Researcher: The target is bacterial D-glycero-beta-D-manno-heptose 1-phosphate adenylyltransferase: MKIRESSPALRDELSQRPAEKIVFTNGVFDLLHPGHIQLLQYAREQGDILVVGVNDDASVRRLKGEKRPLFPLNERMEILAALECVDFVVPFSEDTPLQLIQALGNIDVLVKGGDYAPGQVVGRQEVEGRGGKLCLFKLAEKYSTSALIDKIVKNF

The starting nanobody, numbered sequentially along its chain, is: QVQLVESGGGLVQTGDSLRLSCAASGRTSLIILMGWFRQAPGKERELVAAILWSSGLTYYADFAKGRFTISRDNAKNMLYLRMSSLKPEDTAVYYCAAKVYYIRGNTLSYKIYWGQGTQVTVSS

Co-folded model of the target and the binder:
Amino acid sequence: MKIRESSPALRDELSQRPAEKIVFTNGVFDLLHPGHIQLLQYAREQGDILVVGVNDDASVRRLKGEKRPLFPLNERMEILAALECVDFVVPFSEDTPLQLIQALGNIDVLVKGGDYAPGQVVGRQEVEGRGGKLCLFKLAEKYSTSALIDKIVKNF
Amino acid sequence: QVQLVESGGGLVQTGDSLRLSCAASGRTSLIILMGWFRQAPGKERELVAAILWSSGLTYYADFAKGRFTISRDNAKNMLYLRMSSLKPEDTAVYYCAAKVYYIRGNTLSYKIYWGQGTQVTVSS
Repeated sequence: MKIRESSPALRDELSQRPAEKIVFTNGVFDLLHPGHIQLLQYAREQGDILVVGVNDDASVRRLKGEKRPLFPLNERMEILAALECVDFVVPFSEDTPLQLIQALGNIDVLVKGGDYAPGQVVGRQEVEGRGGKLCLFKLAEKYSTSALIDKIVKNF
Repeated sequence: QVQLVESGGGLVQTGDSLRLSCAASGRTSLIILMGWFRQAPGKERELVAAILWSSGLTYYADFAKGRFTISRDNAKNMLYLRMSSLKPEDTAVYYCAAKVYYIRGNTLSYKIYWGQGTQVTVSS
């Protein structure tokens, strides 16, 4: 099953795959759009196993405000798990994925989307300190939630 | 697969109120958006109102603003349209629709599921 809780059991399962590169990326993934798909496909191409960290509803409310998320965690995770390129979906309650990255342990590639500077990426030092690397993915187009909703409604 | 069944249509008089219901069943966790459409004789089907399923954010056609209210009950998988101050121009077949994520491999698209419709007739 792709949807997993962060646990010692998950960490052990991943560590029993030493020949496979583990890729991690994270996000809110509130309303999926082509940019999310491009990011996730890029991330999967960097290794053999893609683990996607997903903010829980309370974490999203703290980061984005009380009107978010538009979709509850269980739905956001179910949709992500339906993608062929996603191998594991793991929720986290903190404001950043740092504790999840630490709990997973053996991440070979950290992928971050958007226009981040390398020093701004949470978990970079943890992953690079264990011999892994950071890959930055820049979307060709900017996406906004309100514009996407308007398009989805208009094309209804 | 999502199945949609409307109810609540009928014959009413100008100025009356009416509540339409739509029961959704099947894979409802993938529903993004639900809405009501209507089609009068000789006219194209037109959006009446839509609601983002999980958040409850609503959108209305101009003719519906102030007179119609879309709502939902996620626990019961029910969509509603309360229509008030009805006019003869509101006479139409009203359809429930759901816009649903459709994922195949890594391709994200949408499917629209339709109910069979319920007749609303507003007499003078």

Modeller: All structures and effects on binding here are computed, and none has been tested experimentally.

Researcher: The first trial changes L to F at position 30 in CDR1, S to A at 55 in CDR2, and Y to W at 101 in CDR3. On the target, L30 grazes E78 and I79, S55 touches L70, and Y101 contacts I79 and L32, hydrogen-bonding to the latter's backbone. Would this make the binder better?

Modeller: Probably, yes; it becomes the reference. F30 packs against E78, I79 and A82, A55 keeps L70, and W101 loses the hydrogen bond but reaches L31. Larger rings may cover this mostly hydrophobic patch better, though no substitution is isolated.

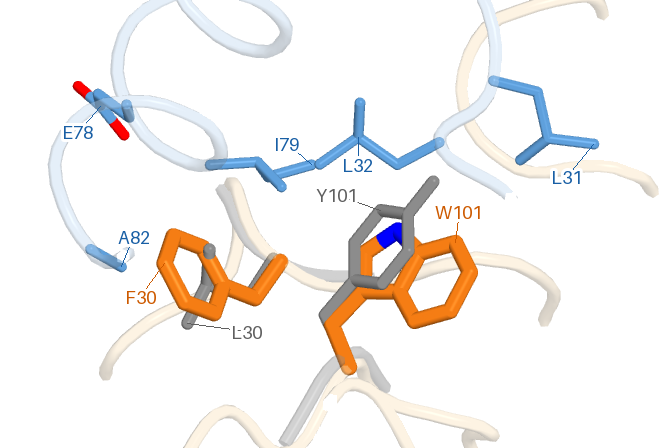
Y to W at 101 and L to F at 30 near target L31, L32 and I79, with old side chains gray, new ones orange and target residues blue. Here and below, any dashes link polar atoms that lie close in one sampled model; some don't hold up in repeat predictions, and the text doesn't count them.

Researcher: Would Y to M at position 59 and V to A at 100 help or hurt? Y59 rests on target I149 and V153; V100 has no steady contact.

Modeller: They are predicted to help, and both carry forward. M59 keeps only V153, A100 makes no steady contact either, and binder L47 loses target F156. The contacts don't explain the gain.

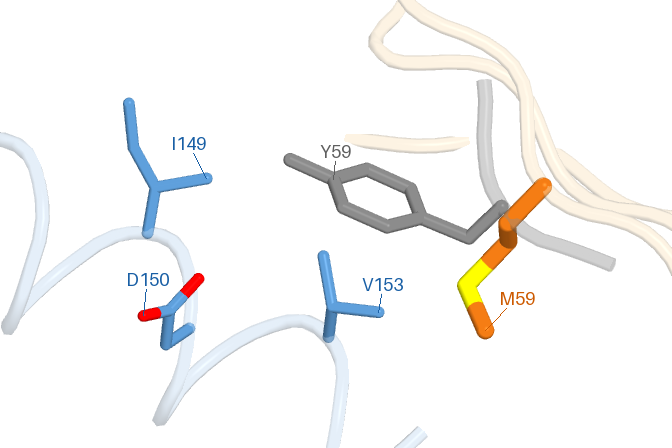
Y to M at 59 beside target I149 and V153.

Researcher: With S to N at position 54 and G to D at 105, would the complex be more or less stable? S54 touches target F71 and hydrogen-bonds to E75; G105 pairs backbone to backbone with target E84.

Modeller: Much less stable, in the prediction. Both hydrogen bonds survive, but N54 loses F71, and D105 puts a negative charge near E84, which probably repels it.

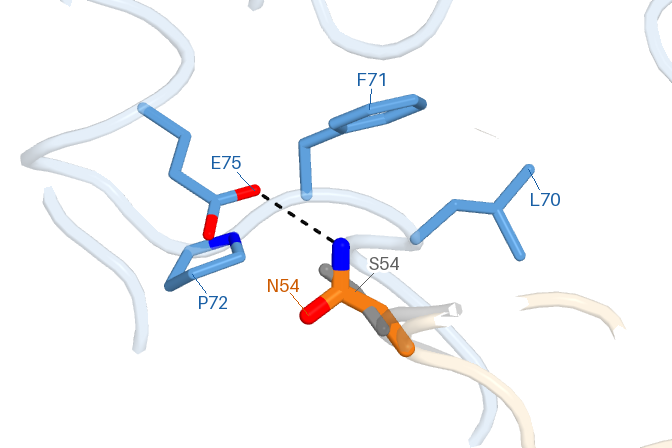
S to N at 54 near target F71 and E75.

Researcher: What is the impact of I to V at position 32 and K to Y at 99? I32 brushes target F71 and I152. K99 lies against I152 and F156 and hydrogen-bonds to the backbones of I152 and N155.

Modeller: Predicted binding strength decreases. V32 makes only glancing contacts, and Y99 keeps the packing but neither hydrogen bond. Lysine's amine likely suits the backbone carbonyls at this helix end.

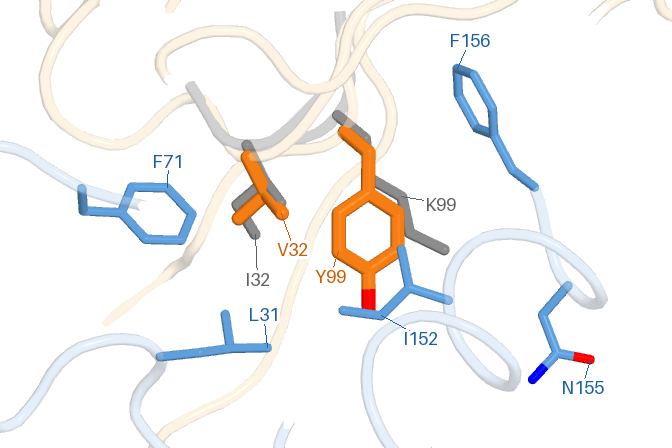
K to Y at 99 and I to V at 32 near target F71, I152 and N155.

Researcher: Would S to M at position 54, M to Y at 59 and I to S at 112 leave binding unaffected? S54 meets target F71 and E75, M59 touches V153, and I112 touches F156.

Modeller: No, binding is expected to drop. M54 contacts P72 and E75 without the hydrogen bond, Y59 shifts to I149, and S112 hardly reaches F156. Losing a polar bond and hydrophobic cover may outweigh the contacts gained elsewhere.

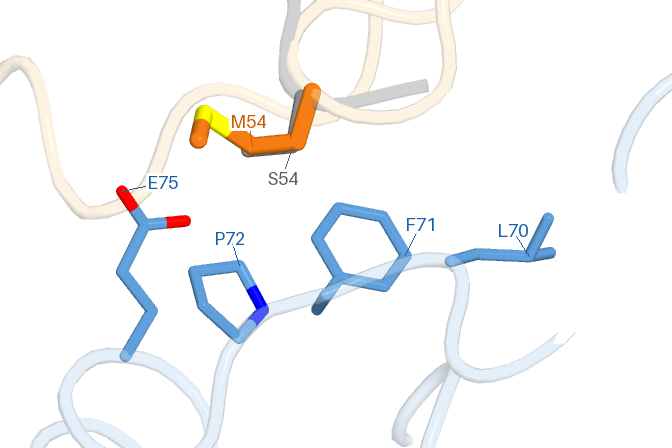
S to M at 54 near target P72 and E75.

Researcher: Would S to K at position 29, G to L at 35 and K to I at 99 improve the binder? S29 hydrogen-bonds to target E78, G35 skims F156, and K99 holds the backbones of I152 and N155.

Modeller: Probably not; it looks far worse. K29 gains a salt bridge to E78, but I99 cannot make lysine's hydrogen bonds, and binder L33 and A50 lose F156. L35 may crowd that ring's pocket.

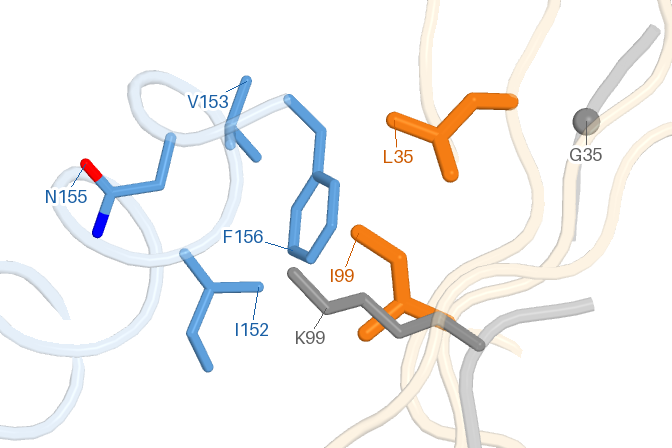
K to I at 99 and G to L at 35 near target I152, N155 and F156.

Researcher: Would F to G at position 30 and A to S at 55 help or hurt? F30 covers target E78, I79 and A82, while A55 touches L70.

Modeller: They hurt badly, according to the model. G30 has no steady contact, S55 only grazes L70, and binder W101 loses target L31 and L32. Removing the ring probably uncovers the hydrophobic patch and loosens neighboring packing.

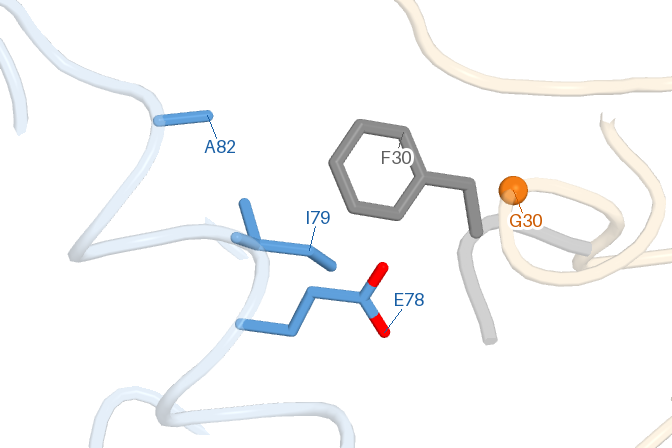
F to G at 30 beside target E78, I79 and A82.

Researcher: How would stability respond to M to Q at position 59 and L to W at 108? M59 sits on target V153, and L108 on target L32 and I37.

Modeller: The modelled complex is far less stable. Q59 scarcely meets V153, W108 trades L32 for H33 and P34, and binder L52 loses I149. Glutamine may be too polar for its site, or tryptophan too bulky.

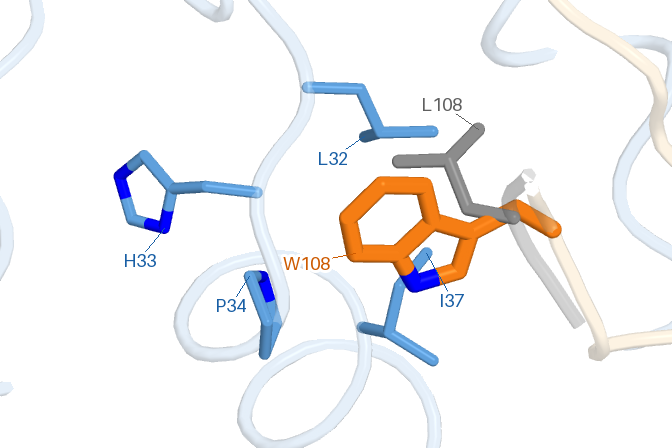
L to W at 108 among target L32, H33, P34 and I37.

Researcher: What do F to I at position 30 and M to Y at 59 do to binding strength? F30 contacts target E78, I79 and A82; M59 contacts V153.

Modeller: Predicted strength increases, making this the reference. I30 touches only I79, and Y59 keeps V153. Binder R27 gains a salt bridge with E78, and L108 gains H33. Perhaps the smaller residue at 30 leaves room for R27, but either substitution could be responsible.

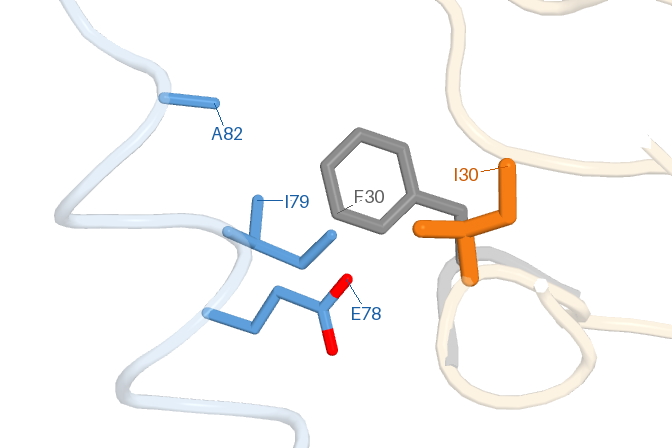
F to I at 30 beside target E78, I79 and A82.

Researcher: Is binding unaffected by S to D at position 29, L to V at 33 and G to R at 35? S29 hydrogen-bonds to target E78, L33 touches V153 and F156, and G35 skims F156.

Modeller: No, predicted binding drops sharply, and the binder cannot be placed reliably, so new contacts are unknown. Aspartate might repel E78, and arginine might obstruct the space for F156.

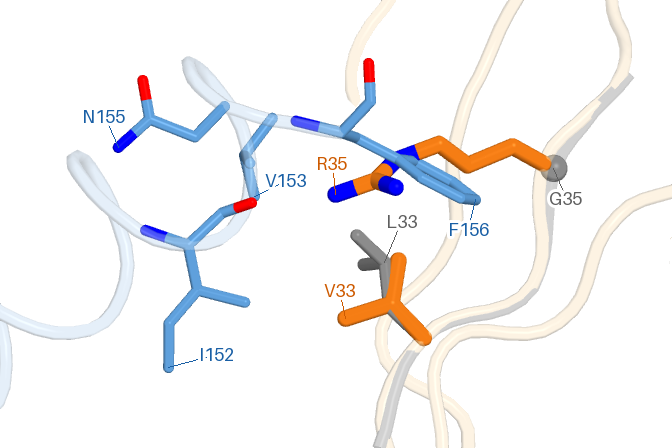
L to V at 33 and G to R at 35, overlaid on the earlier pose near target V153 and F156.

Researcher: Would I to L at position 32 and N to H at 106 make a better binder? I32 touches target F71. N106 contacts Q41 and C85 and hydrogen-bonds to the backbones of E84 and C85.

Modeller: Probably not; it looks much worse, with no trustworthy binding arrangement. Histidine may be unable to reproduce the geometry of asparagine's hydrogen bonds, though the change at 32 could also matter.

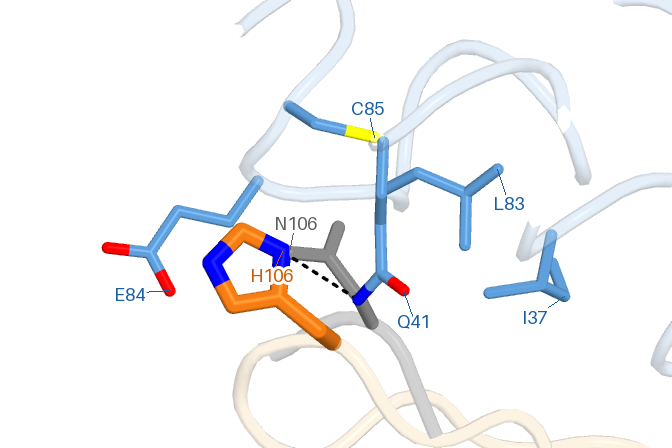
N to H at 106 near target Q41, E84 and C85.

Researcher: Would G to S at position 35 and I to L at 103 help or hurt? G35 lightly touches target F156, and I103 packs against A82 and L83.

Modeller: They are predicted to hurt considerably. L103 moves to I79. S35 still skims F156, but binder A50 and A97 lose it, suggesting that even a small side chain disturbs this pocket.

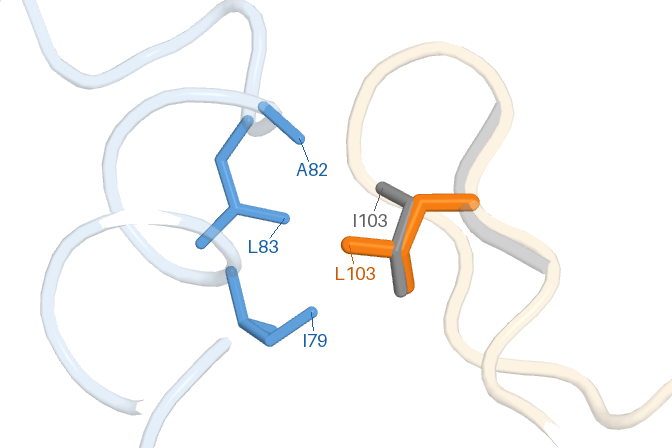
I to L at 103 near target I79, A82 and L83.

Researcher: Would I to F at position 32 and N to G at 106 raise or lower stability? I32 rests on target F71, and N106 bonds to the backbones of E84 and C85.

Modeller: Computed stability is far lower, and the binder's placement is uncertain. Glycine removes the amide that likely anchors this loop, while phenylalanine may crowd F71.

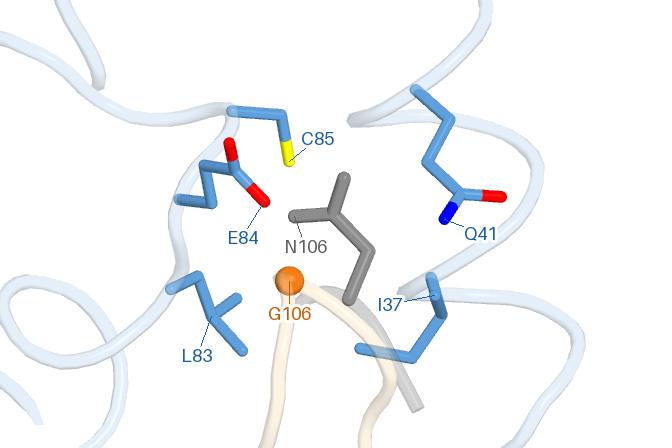
N to G at 106 near target Q41, E84 and C85.

Researcher: What is the effect of A to G at position 50 and Y to F at 110? A50 touches target F156, and Y110 touches I152.

Modeller: Predicted binding strength falls steeply. F110 keeps I152, but G50 has no steady contact. The missing methyl may leave a gap beside F156, although tyrosine's lost hydroxyl could contribute.

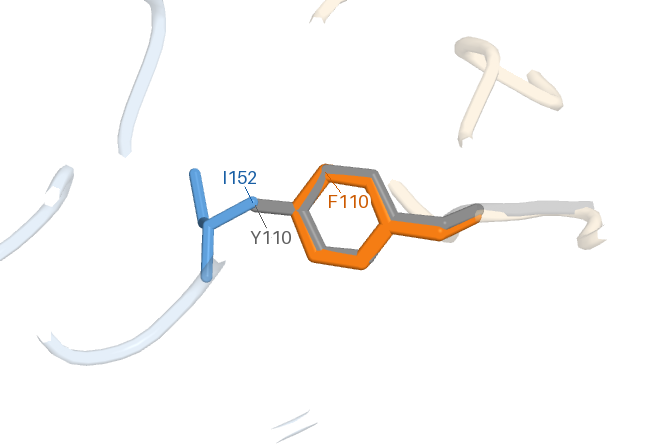
Y to F at 110 beside target I152.

Researcher: Would S to R at position 29, G to I at 35 and S to V at 54 leave binding unchanged? The serines hydrogen-bond to target E78 and E75 respectively, and G35 skims F156.

Modeller: No, binding is expected to drop greatly, and no dependable pose emerges. Valine has no hydroxyl to offer E75, and isoleucine may crowd F156.

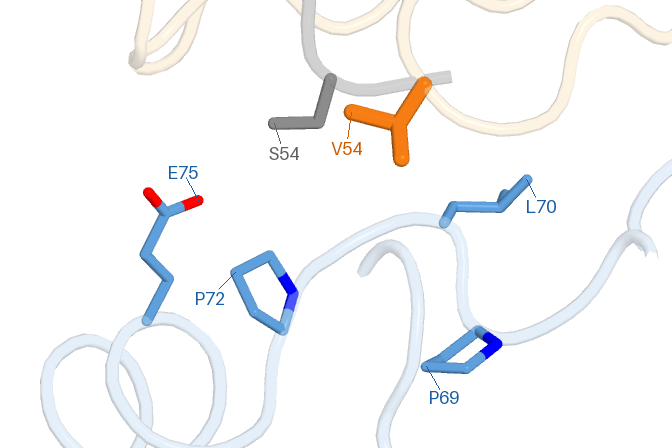
S to V at 54 near target L70, P72 and E75.

Researcher: Which design is best overall?

Modeller: The reference from the ninth trial, predicted to be far better than the start, with a confidently modelled interface. It carries L to I at 30, S to A at 55, V to A at 100 and Y to W at 101: QVQLVESGGGLVQTGDSLRLSCAASGRTSIIILMGWFRQAPGKERELVAAILWSAGLTYYADFAKGRFTISRDNAKNMLYLRMSSLKPEDTAVYYCAAKAWYIRGNTLSYKIYWGQGTQVTVSS

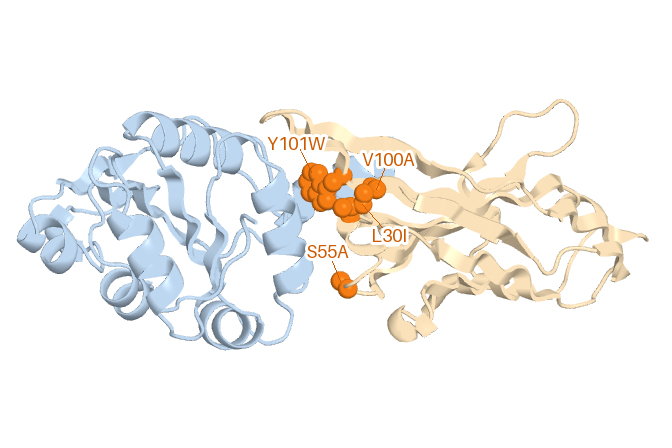
The final complex, target pale blue and binder pale orange, with side chains that differ from the start as orange spheres.

Researcher: What does this target want from a binder?

Modeller: The predictions favor a snug hydrophobic pocket for target F156, lined by binder L33, F37, L47, A50, A97 and I112, with glycine at 35. They also favor nonpolar cover for target L31, L32, I37, I79, A82 and L83, supplied by binder I30, W101, I103 and L108.

On the polar side, they favor binder K99 and N106 for bonding to the target's backbone, R27 and S29 facing E78, and S54 facing E75. They disfavor acidic residues near target E78 or E84, any side chain at 35, and glycine at 30, 50 or 106. Because substitutions always come in groups, each single-position preference remains an inference.